The target is a DUF488 domain-containing protein from Chloroflexota, and the sequence used may be a single domain of it. Its site is a patch of loops and neighbouring helices, approached by a helical minibinder of 63 residues.

Target sequence: MALDRKRRRIVTRPAEEIDFYTVGYQGRDIVSFVASLTQARVETLLDIRFTPVSMYKPAFSRKNLETALSAAGIDYLHMPDLGVPSEVRKQAAQSGRRSDIWAWYDEYVVSRFAEGNLDWFFNSANHPIAMMCVERDPRDCHRHLLADALSRHGLISRDI

Starting binder: MSKEAEYDAVYENLKDKASKDEIAEFLKWLDAGKSKKASLDEAHALPDEELMAVFNEFKKATQ

The target's loops present Y25 to G27, T51, V53 to K57, V134 and E135, and its helices add S86, K90, A93 and Q94. Throughout, a residue written like M55 belongs to the target, while a "position" belongs to the binder. All structures and binding outcomes here are computed, and none is measured. Each variant is built on and compared with the template, the best design up to that point.

The first variant carries N to R at position 13 and K to Y at position 20, and what this produces is tighter predicted binding. Tyrosine lies against M55 as lysine did, and the isoleucine at position 23 joins it. An aromatic ring plausibly suits methionine better than a charged chain does. Arginine still touches K90, despite their like charges, and the backbone at position 46 gains a hydrogen bond to Q94. The two replacements share the credit, and both enter the template.

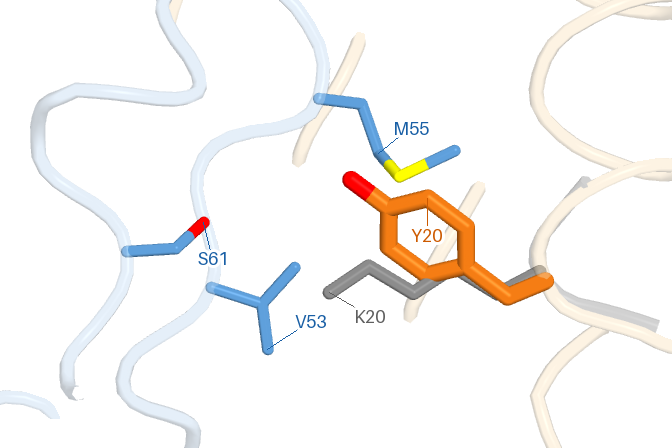
K to Y at position 20 near target V53, M55 and S61, with the old side chain gray, the new one orange and target residues blue. These views use one predicted model apiece and draw its polar contacts as dashes; the text goes by what most predictions agree on, which may be fewer bonds.

With R to L at position 13 and A to D at position 45, predicted affinity comes out far behind the template's. Leucine does not keep arginine's contact with K90, aspartate gives up alanine's contact with A93, and the backbone bond to Q94 disappears. The binder appears to lose its hold on the helical side of the site.

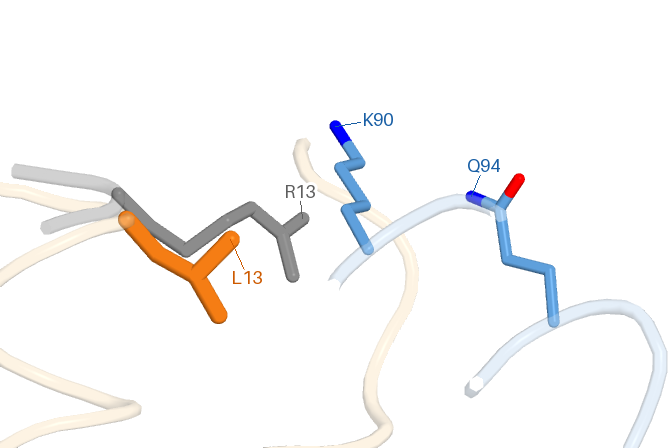
R to L at position 13, with target K90 and Q94.

Modelling of E to Y at position 12 with D to S at position 31 places the variant far below the template, without a reliable pose. The glutamate nestled against T51 and S86 and hydrogen-bonded to T51, whereas the aspartate only grazed Y56. A bulky ring in that polar spot is the likelier cause.

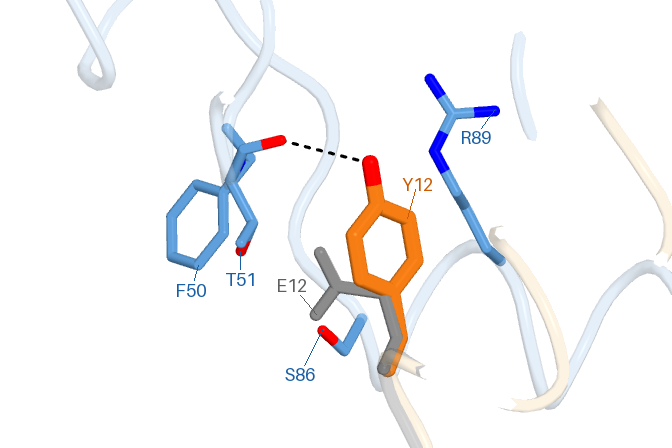
E to Y at position 12, with target F50, T51, S86 and R89.

The binder carrying K to E at position 3 and A to K at position 24 shows a large loss of predicted affinity, and its placement becomes uncertain. Lysine at position 3 lay along Y56, and glutamate offers that ring a shorter chain of opposite charge. At position 24, a long charged residue may crowd M55, which alanine just brushed.

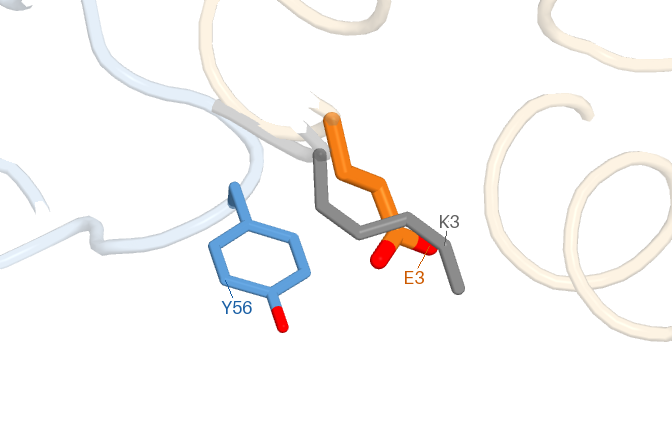
K to E at position 3, with target Y56.

Next come Y to N at position 7 and K to Y at position 15, a variant to drop, as it is predicted to bind far worse. No dependable pose emerges. The original tyrosine rested on both M55 and Y56, a surface that small, polar asparagine is unlikely to cover. The lysine had only a marginal contact with T51 in this template.

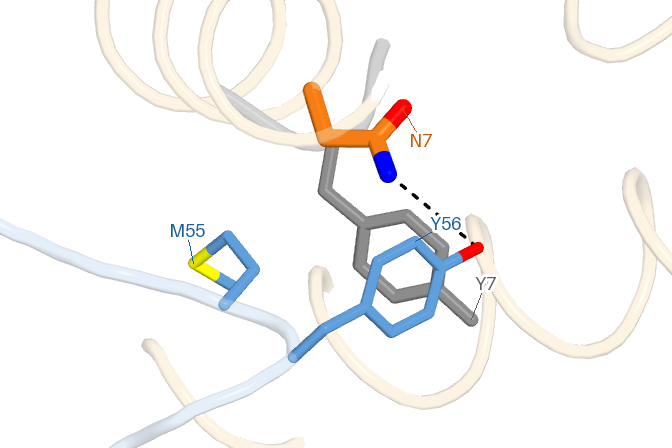
Y to N at position 7, with target M55 and Y56.

For A to S at position 5 and E to L at position 6, the prediction flags an affinity gain. Neither original residue had a lasting target contact. The serine hydroxyl now hydrogen-bonds to E135, while leucine stays clear of the target. The new bond is the visible explanation, though an indirect contribution from leucine remains possible. Both replacements join the template.

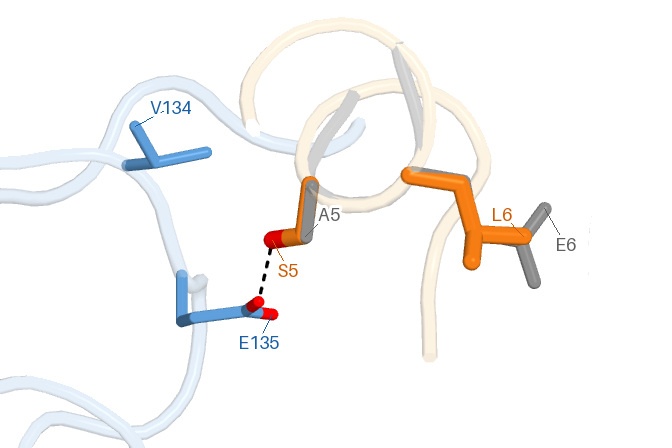
A to S at position 5 and E to L at position 6, with target V134 and E135.

What K to L at position 3 and Y to W at position 11 produce is much weaker predicted binding, with no settled pose. Lysine contacted Y56, and tyrosine fitted against V53 and M55. Tryptophan may be too large for that space, or leucine may be a poor partner for Y56, and this pairing cannot distinguish the two.

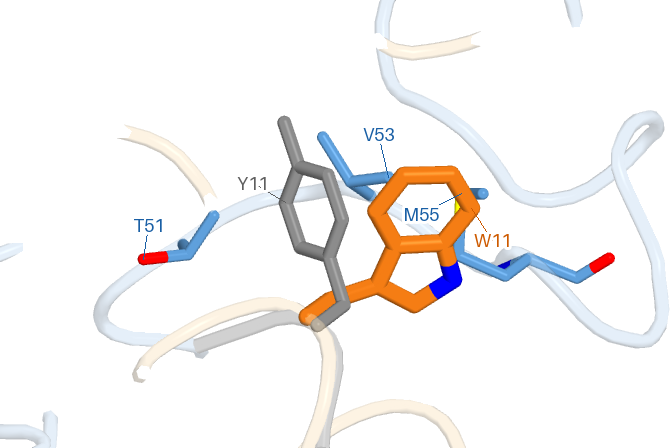
Y to W at position 11, laid onto the template's pose beside target T51, V53 and M55.

The predicted affinity of the variant with D to N at position 8 and L to A at position 27 comes out ahead. Aspartate only skimmed the surrounding loops, whereas asparagine hydrogen-bonds to Y25 and the backbone of M55. Its neutral amide can both donate and accept hydrogen bonds, which may suit this enclosed spot. Position 27 loses its contact with M55, but alanine at position 24 now rests there, and tyrosine at position 11 reaches T51. Both replacements are carried forward.

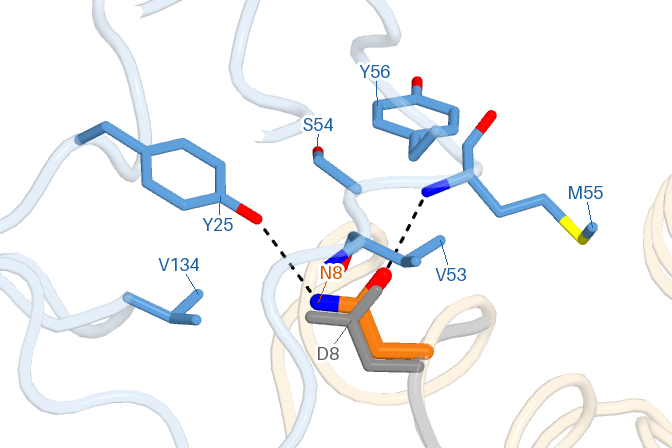
D to N at position 8, with target Y25, V53 to Y56 and V134.

Modelling of N to D at position 8 with Y to P at position 20 puts the variant far below the template. Aspartate keeps the bond to the M55 backbone but loses the one to Y25. Proline hardly reaches M55, and positions 23 and 24 come away from it too. Proline lacks both the ring's broad face and a backbone NH, so it may disturb how the second helix sits.

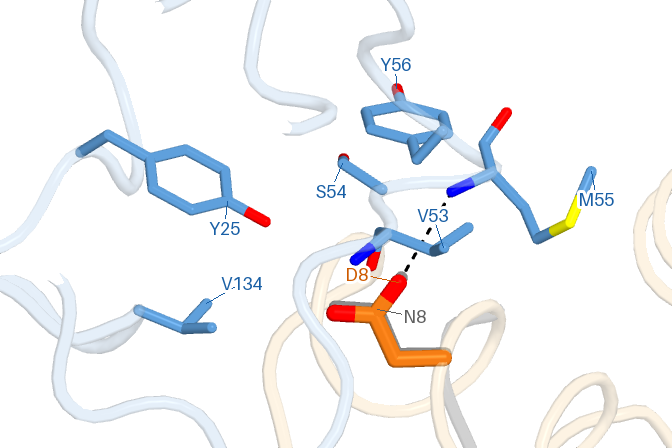
N to D at position 8, with target Y25, V53 to Y56 and V134.

Compared with the template, the binder carrying K to R at position 3 and A to V at position 24 shows a loss of predicted affinity. Arginine still lies on Y56 and valine still meets M55, so the contacts do not explain the decline. One possibility is that branched valine fits this helical position less comfortably than alanine.

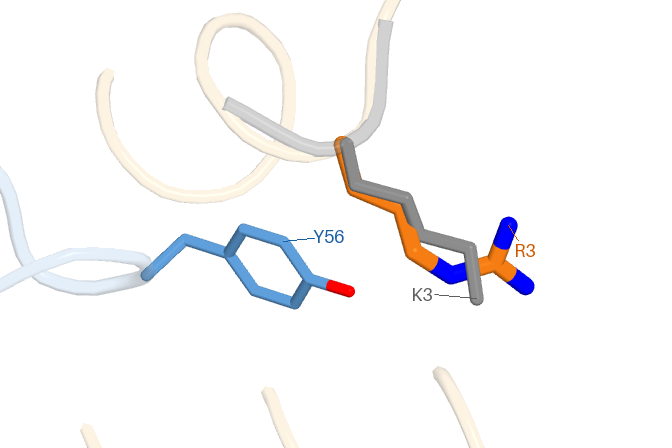
K to R at position 3, with target Y56.

The variant with E to Q at position 4 and A to V at position 24 is rejected, being predicted to bind far worse and lacking a convincing pose. Glutamate sat among Y25, Q26, Y56 and K57, hydrogen-bonded to the G27 backbone and formed a salt bridge with K57. Glutamine has nearly the same shape but no charge. Since the previous variant kept its pose with the same valine, suspicion falls mainly on the missing carboxylate.

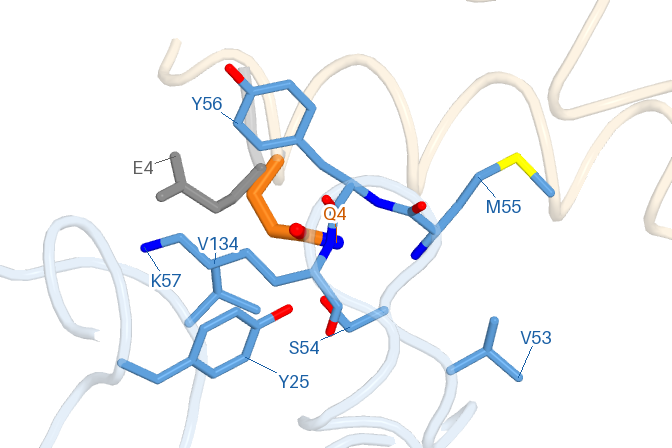
E to Q at position 4, laid onto the template's pose beside target Y25, V53 to K57 and V134.

For N to D at position 8 and D to S at position 41, the prediction flags an affinity loss. Position 41 makes no lasting target contact with either side chain. Aspartate at position 8 again keeps the M55 backbone bond and forfeits Y25, while positions 11 and 15 lose touch with T51. This strengthens the case for asparagine, although the serine could have an indirect effect.

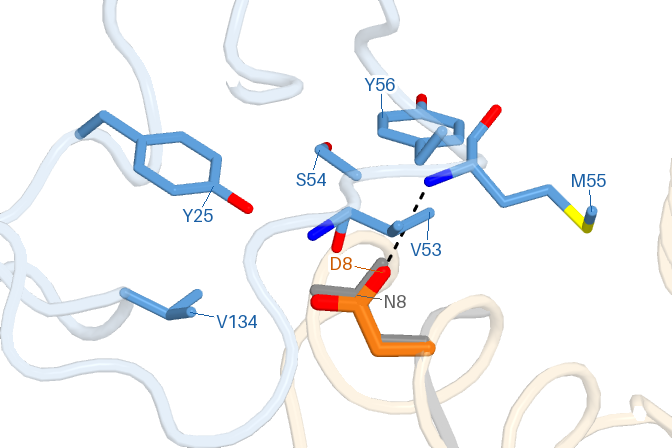
N to D at position 8, with target Y25, V53 to Y56 and V134.

Combining E to W at position 4 with Y to H at position 7 produces much weaker predicted binding and no trustworthy pose. Tryptophan cannot reproduce glutamate's salt bridge with K57, and histidine offers M55 and Y56 a smaller, more polar ring than tyrosine. Either change could unseat the first helix.

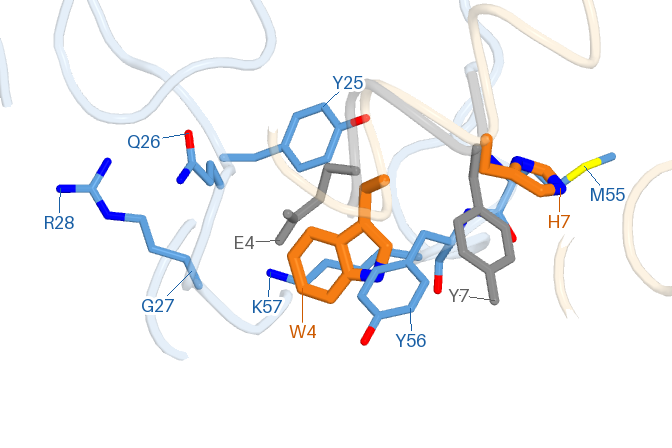
E to W at position 4 and Y to H at position 7, laid onto the template's pose beside target Y25 to R28 and M55 to K57.

With S to L at position 2 and R to Y at position 13, predicted affinity falls far behind. Leucine keeps serine's contact with Q26 and adds E135, and tyrosine still touches K90. New hydrogen bonds also reach the backbones of V53 and K90. However, the glutamate at position 4 loses Y25 and its G27 bond, and position 5 loses its bond to E135. The new contacts seem a poor exchange for that polar network.

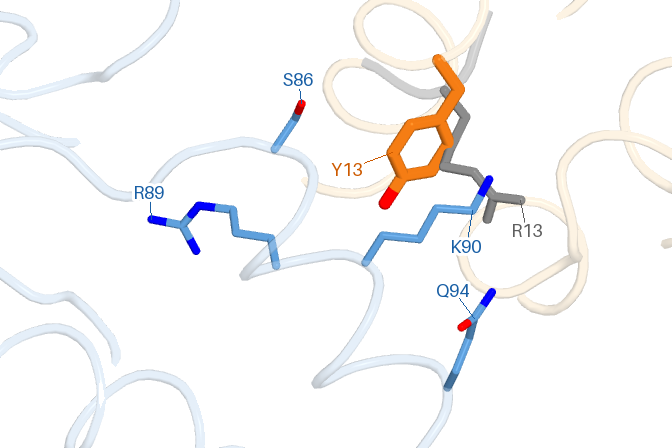
R to Y at position 13, with target S86, R89, K90 and Q94.

Modelling ranks R to E at position 13 with Y to V at position 20 far below the template. Glutamate turns the like-charge pairing with K90 into a salt bridge, and hydrogen bonds to E135, V53 and Q94 appear elsewhere. Yet valine scarcely reaches M55, position 12 loses its bond to S86, and positions 11 and 15 leave T51. Those losses apparently outweigh the better charge match.

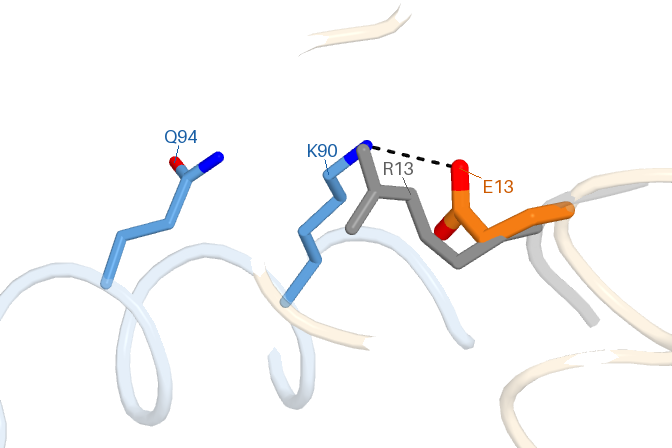
R to E at position 13, with target K90 and Q94.

The binder carrying E to Y at position 4 and N to R at position 8 shows a large drop in predicted affinity and cannot be placed with confidence. Tyrosine removes the charge that paired with K57. Arginine is probably too long for the spot where asparagine bonded to Y25 and the M55 backbone.

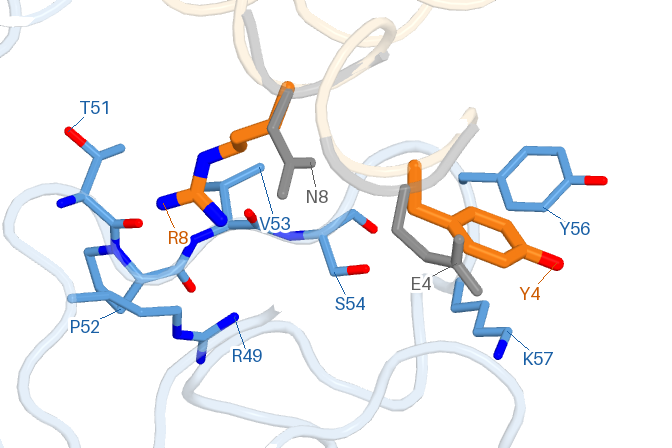
E to Y at position 4 and N to R at position 8, laid onto the template's pose beside target R49, T51 to S54, Y56 and K57.

The variant with Y to T at position 7 and R to D at position 13 is set aside, as it is predicted to bind far worse. Aspartate forms salt bridges with R89 and K90, and the glutamate at position 12 also pairs with R89. Threonine keeps M55 but loses Y56, however, while positions 11 and 15 leave T51 and position 46 loses Q94. Again, added salt bridges do not rescue a variant that gives up an aromatic contact.

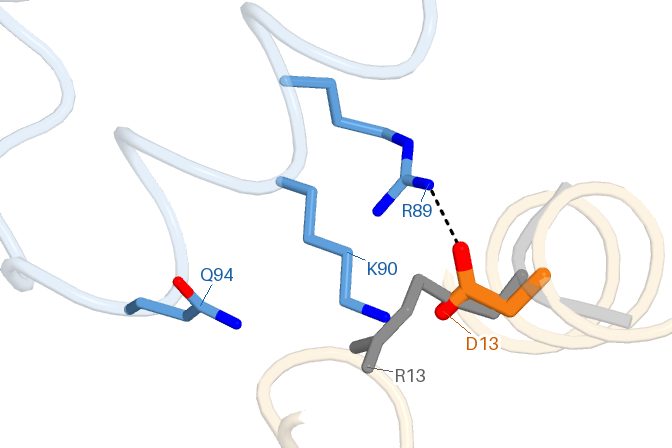
R to D at position 13, with target R89, K90 and Q94.

For S to M at position 2 and Y to S at position 11, the prediction flags a large affinity loss, with no clear pose. Serine at position 2 touched Q26, while the tyrosine spanned T51, V53 and M55. Shrinking that ring to a serine probably leaves a gap, though the methionine may contribute as well.

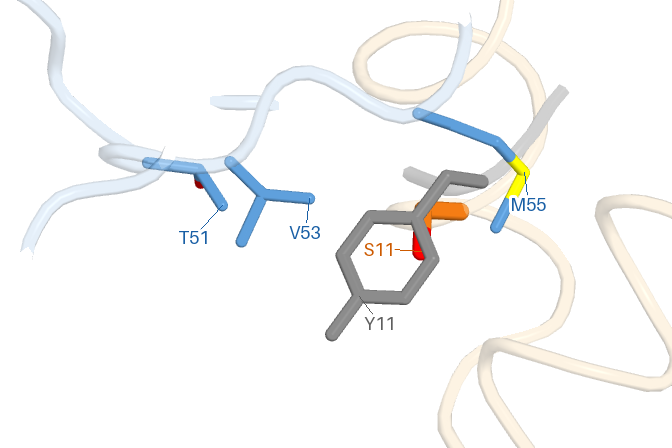
Y to S at position 11, laid onto the template's pose beside target T51, V53 and M55.

The best design overall is the template established by the eighth variant. It differs from the start in having serine at position 5, leucine at 6, asparagine at 8, arginine at 13, tyrosine at 20 and alanine at 27. It is predicted to bind far better than the starting design, and its modelled interface is confident.

Final binder: MSKESLYNAVYERLKDKASYDEIAEFAKWLDAGKSKKASLDEAHALPDEELMAVFNEFKKATQ

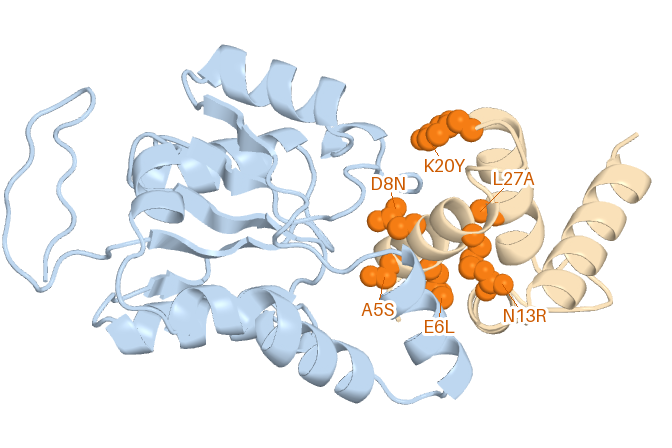
The whole final complex, with the target pale blue, the binder pale orange and side chains that differ from the start as orange spheres.

The predictions favor a binder that wraps the target's M55 and its neighbours V53 and Y56, using tyrosines at positions 7, 11 and 20, backed by isoleucine at 23, alanine at 24 and lysine at 3. Around that patch they favor well-placed polar groups: glutamate at position 4 for K57 and the G27 backbone, serine at 5 for E135, asparagine at 8 for Y25 and the M55 backbone, and glutamate at 12 with lysine at 15 for the region of T51 and S86. On the helical side, the preferred design has arginine at position 13 and aspartate at 48 beside K90, alanine at 45 against A93, and the backbone at 46 bonded to Q94.

The predictions argue against removing the charge at position 4, shrinking any of those tyrosines, or adding bulk at positions 2, 8, 11, 12 and 24. They also give no support to replacing arginine at position 13, even with an acid that pairs with K90. Because replacements always came in pairs, these preferences are inferences, firmest where different variants agree, as at positions 4 and 7.